# A helical minibinder against a Rhizobiaceae MmcQ/YjbR family protein

The starting design is an 81-residue, three-helix minibinder that lays its second helix across a MmcQ/YjbR family DNA-binding protein from Rhizobiaceae. Every structure and outcome here is a model's prediction, plausible but untested by experiment.

Target sequence: MRTEDLEKRALGLPGAVESAHFGKRDFRVGNRIFMSLPEAGRAVVKFTPDQQKLFLETEPGVCAAVPGGWGLKGWTSVYFADADEDIIGHVMDTAWRNVAPKTLIKTTAGD

Starting binder: SIRELHRNVKQALRELRAAVRKGDKDGIKDQAFIIARLHAEYEREKERARREGRLNAETKRLLAEMEAYIKEMIAILDANQ

Helix 1 meets the target's H21 and loop residue F22. Helix 2 runs past target R32 and I33, sets its own F33 against the strands beside target W75, and continues to target W70. Helix 3 also leans on that tryptophan and forms a salt bridge with target K73. Substitutions always refer to the binder, and the starting design is the initial running best.

## The middle of helix 2

The first variant combines F33H and R44K. Binder F33 packs against a broad patch, including target I33, M35, V44 and W75, while binder R44 sits near the like-charged target R42. This variant is predicted to bind much worse. The histidine touches target I33 and W75 and hydrogen bonds to target S36, and the lysine pairs with target E39. A polar ring may be poorly compensated on this largely hydrophobic patch, though neither substitution is tested alone.

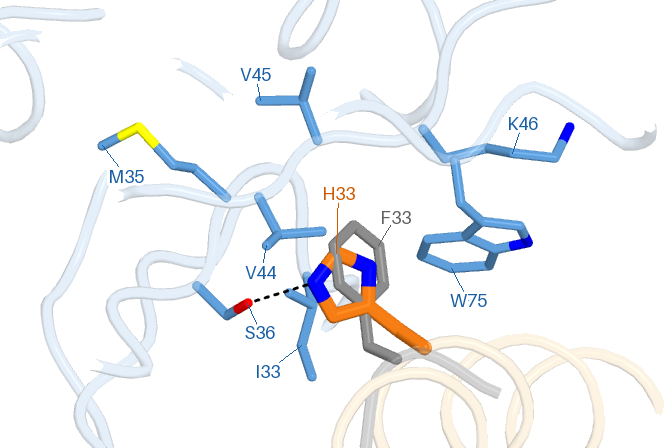
F33H beside target I33, S36 and W75, with the old side chain gray, the new one orange and target residues blue. The close-ups each come from a single predicted structure, whose polar contacts are dashed; a bond that most other predictions lack is treated as absent in the text.

Next come F33V, I35V and A36V, replacing that phenylalanine and two residues that rest on target W70. From what the model says, they likely leave binding about the same. V33 touches only target I33 and W75, both other valines meet target W70, and V36 also reaches target W75. The phenylalanine's broad footprint appears dispensable, at least in this combination.

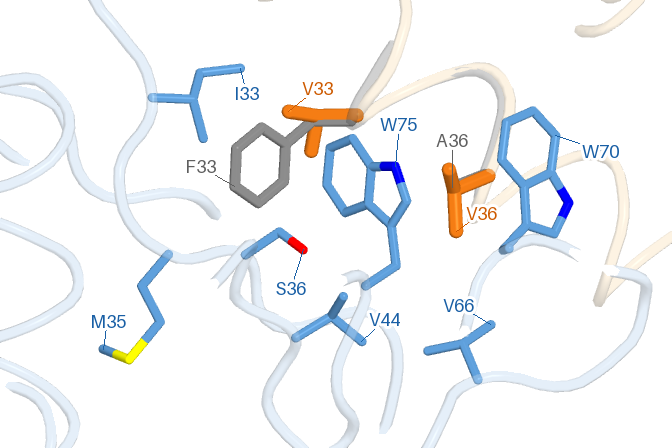
F33V and A36V with target I33, W70 and W75.

D30W and R37M accompany A36V in the following variant. Binder D30 packs on target R32 and I33 and bonds to the latter's backbone; binder R37 bonds to the backbone of target H21. With these introduced, predicted binding declines. The tryptophan lies against target H21, R28 and I33, and the methionine against target F22, K24 and P38, but both backbone hydrogen bonds are gone. Nonpolar packing seems a poor exchange for them.

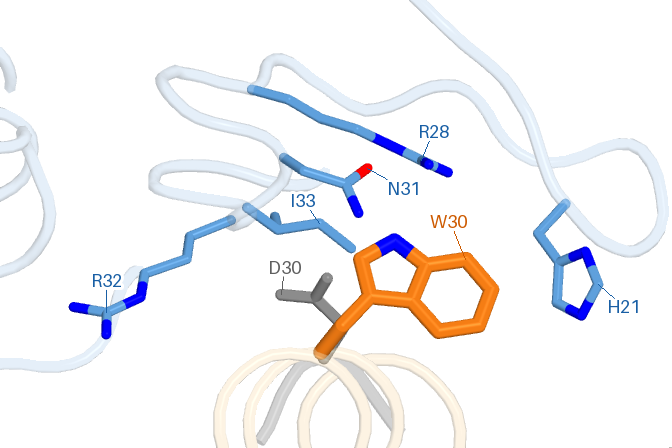
D30W among target H21, R28, R32 and I33.

A36P and I74V alter two binder residues that touch target W70. This binder is a weaker predicted hit than the running best. Both positions keep that contact and the proline adds target W75, but binder D30 loses its hold on target R32 and the I33 backbone. Proline lacks the amide hydrogen a helix needs, so it may distort helix 2.

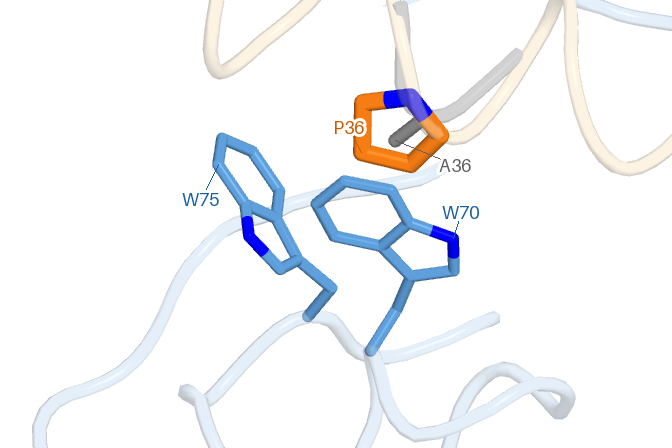
A36P next to target W70 and W75.

A36P returns with E41H and R44G. Besides the alanine on target W70, these replace a glutamate grazing target K24 and the arginine near target R42. In simulations of the complex, the variant is predicted to bind less favorably than the running best. The proline again meets both tryptophans, while binder H41 and G44 make no lasting contact. Proline and glycine both tend to destabilize helices, which could outweigh any relief from charge repulsion.

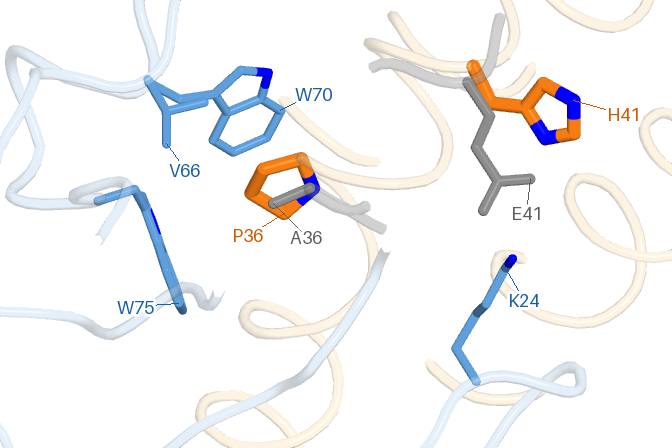
A36P and E41H with target K24, W70 and W75.

## The flanks at target F22 and W70

N8A and A36N change binder residues lying on target F22 and W70, respectively. Against the running best, they are predicted to leave binding about unchanged. The asparagine keeps target W70, while the alanine only brushes target F22, which also slips away from binder A12 and L38. Apparently some packing there can be spared, and position 36 can accept an amide.

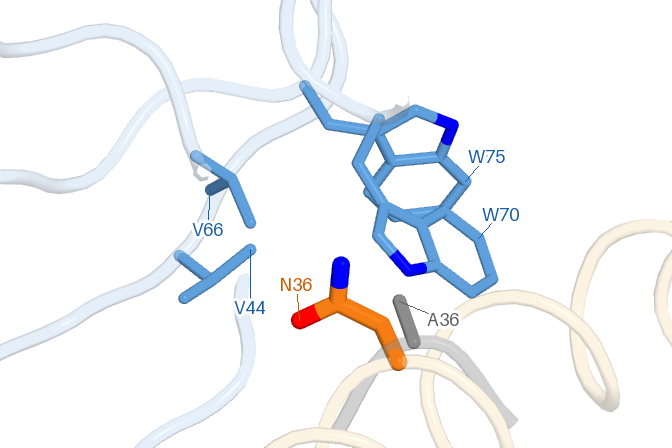
A36N near target V66, W70 and W75.

N8T is then paired with F33Y, changing the same contact with target F22 and the ring on the central patch. The variant is expected to bind far worse. The model cannot place it confidently, so there are no reliable contacts to explain the loss.

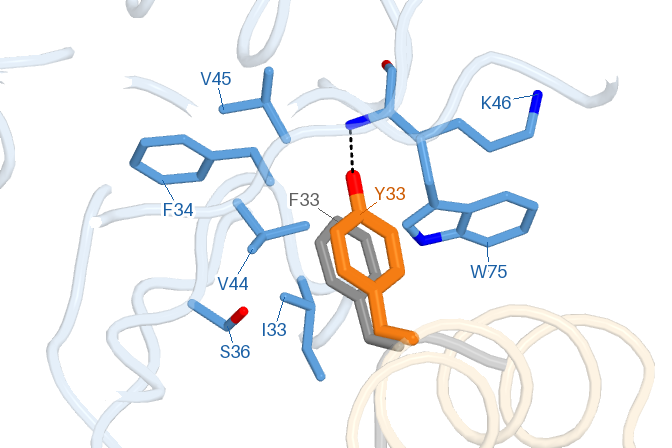
F33Y with target I33, S36, V44 and W75.

F33Y appears again with A32R and D78T. Binder A32 packs on target W75, and binder D78 supplies the salt bridge to target K73. The model suggests little net effect on binding. The binder sits differently, however: the new arginine lies on target F22, the tyrosine meets target P38, V44 and W75, and the threonine has no stable partner. Tyrosine is therefore not always costly, but this says little about its fit in the original pose.

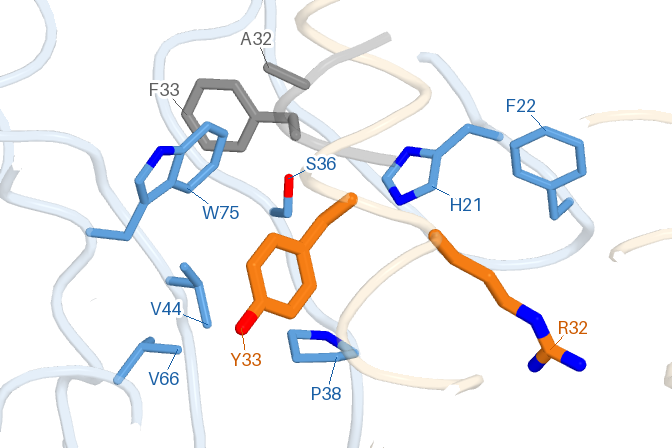
F33Y and A32R with target F22, P38, V44 and W75.

Q31Y, I35S and L77Q replace a glutamine with no steady target contact and two hydrophobic residues on target W70. When they enter the running best, predicted binding falls sharply. No dependable pose emerges. Making two of the tryptophan's partners polar is a plausible cause, though the tyrosine may contribute.

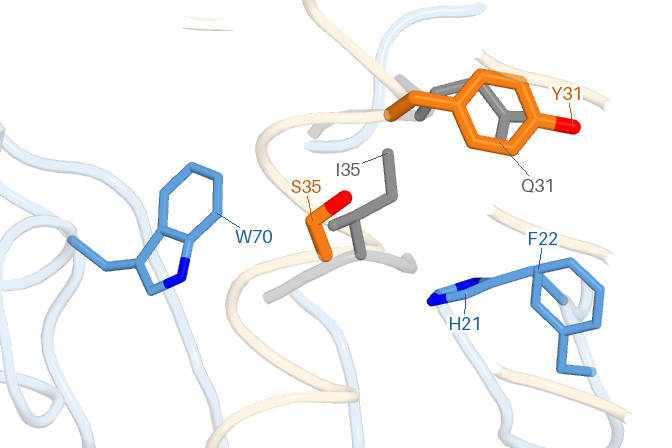
I35S and Q31Y with target H21, F22 and W70.

N8E, D26A and L77I touch all three helices, at residues packing on target F22, R32 and W70, respectively. This binder is a much weaker predicted hit. Its placement is again uncertain, leaving the cause unresolved.

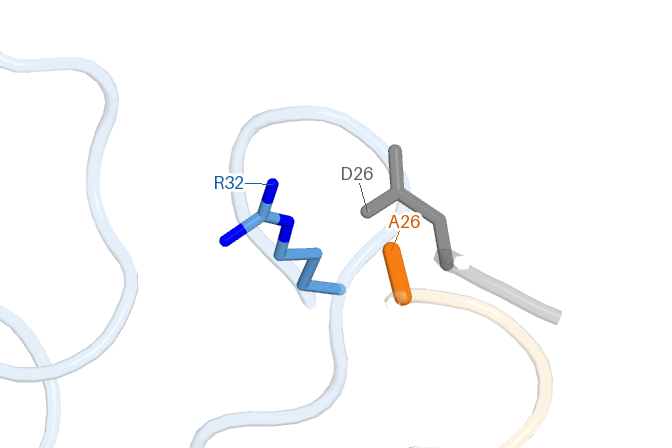
D26A beside target R32.

E15L and L38M replace the binder's hydrogen bond partner for target H21 and a leucine on target F22. In the modelled complex, this variant binds far less favorably. Both new side chains pack on target F22, the glutamate's bond disappears, and binder R37 shifts from the backbone of target H21 to its side chain. The polar arrangement around that histidine seems worth more than added hydrophobic contact.

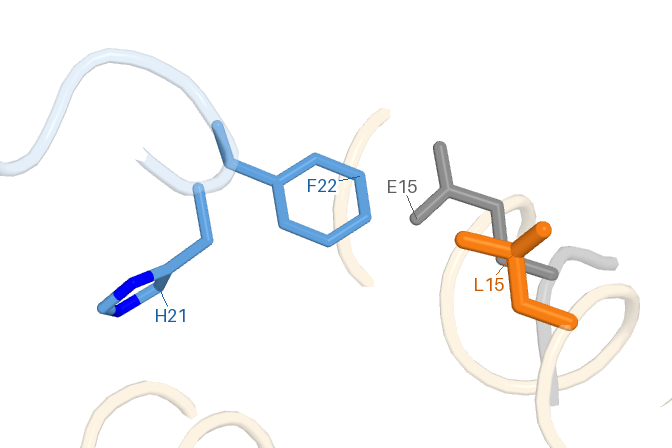
E15L next to target H21 and F22.

## The strand around target I33

D30N and F33A change the aspartate bonded to the target I33 backbone and the large central ring. Together they are predicted to make a better binder, which becomes the running best. Binder N30 bonds to the backbones of both target N31 and I33. The alanine still touches target I33 and W75, although binder A32 loses its packing on that tryptophan. An amide can donate as well as accept hydrogen bonds, and a small neighbor may help it settle against the strand; the credit belongs to the pair.

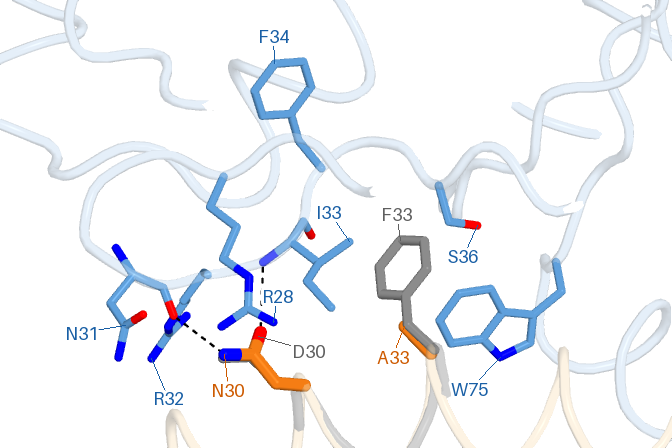
F33A and D30N with target N31, R32, I33 and W75.

On this background come N8Y, N30Q and A33M, enlarging the contact with target F22 and both newly installed residues. The variant is predicted to bind much worse. The tyrosine stays on target F22 and the methionine on target I33 and W75. The glutamine keeps the bond to target I33 but loses target N31 and R32, and binder K29 also leaves that arginine. Longer side chains may spoil the fit along the strand.

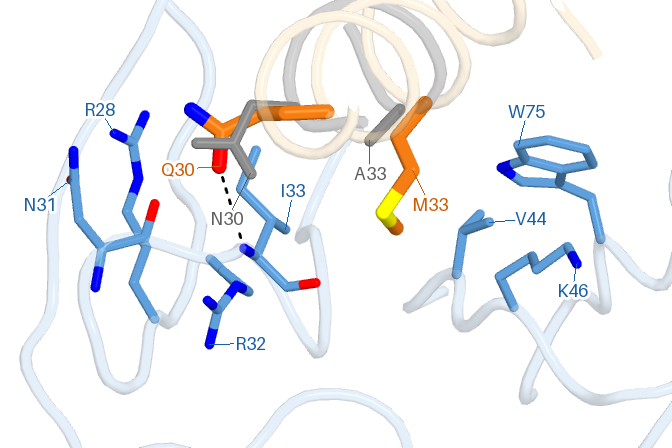
N30Q and A33M with target N31, R32, I33 and W75.

## The rim at target H21, F22 and R32

N8L and E15S alter helix 1 where it meets target F22 and hydrogen bonds to target H21. According to the model, they likely diminish binding greatly. There is no trustworthy pose to inspect, but this is another large loss accompanying removal of the glutamate.

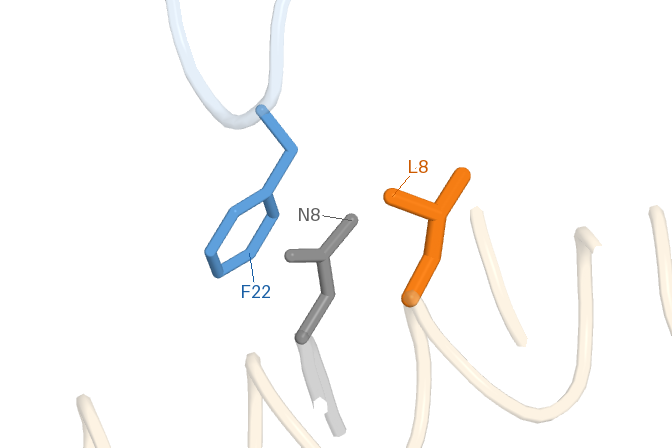
N8L beside target F22.

N8I, A32F and E41W replace the asparagine on target F22, an alanine now skimming target W70 and W75, and the glutamate grazing target K24. With these in the running best, expected binding drops steeply. The isoleucine keeps target F22, the phenylalanine still only skims the tryptophans, and binder W41 finds no steady partner. Binder E15 gains contact with target F22, while binder L77 loses target W70. The added bulk buys little interface, though these contacts hardly explain so large a loss.

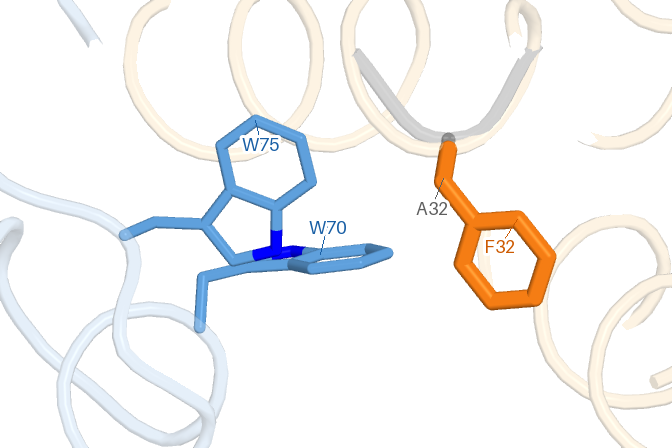
A32F near target W70 and W75.

D26N, K29Q and A36Q install amides. In the running best, binder D26 forms a salt bridge with target R32, binder K29 lies against that same positive charge, and binder A36 rests on target W70. This binder is a stronger predicted hit and becomes the running best. N26 hydrogen bonds to target R32 and the G30 backbone, Q29 bonds to the target I33 backbone, and Q36 spans target W70 and W75, although binder L77 loses its packing. Added backbone bonds and relief from repulsion plausibly outweigh the lost salt bridge, but no substitution is isolated.

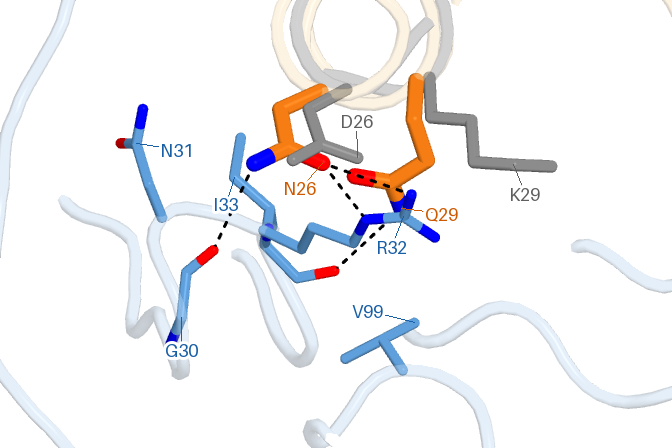
D26N and K29Q with target G30, R32 and I33.

## What this target wants

The best design overall carries D26N, K29Q, D30N, F33A and A36Q. It is predicted to bind far better than the start, with a confidently modelled interface.

Final binder: SIRELHRNVKQALRELRAAVRKGDKNGIQNQAAIIQRLHAEYEREKERARREGRLNAETKRLLAEMEAYIKEMIAILDANQ

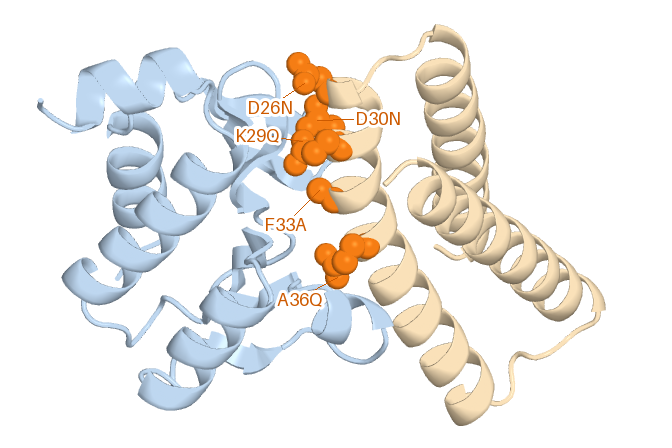
The final complex, with the target pale blue, the binder pale orange and side chains changed from the start as orange spheres.

The predictions favor neutral amides at binder positions 26, 29 and 30, hydrogen bonding to the target backbone from G30 to I33 and packing around target R32. Alanine suits binder position 33 alongside these, and glutamine at 36 reaches both target tryptophans. They also favor keeping binder E15 and R37 bonded to target H21, and hydrophobic side chains at binder 34 and 38 against target F22 and at 35 and 74 against target W70.

They disfavor proline within helix 2 and trading hydrogen bonds for hydrophobic bulk. Binder position 8 seems best left as asparagine or kept small, since every replacement except alanine appears in a variant with far weaker predicted binding. All of these preferences are inferred from substitutions made in combination.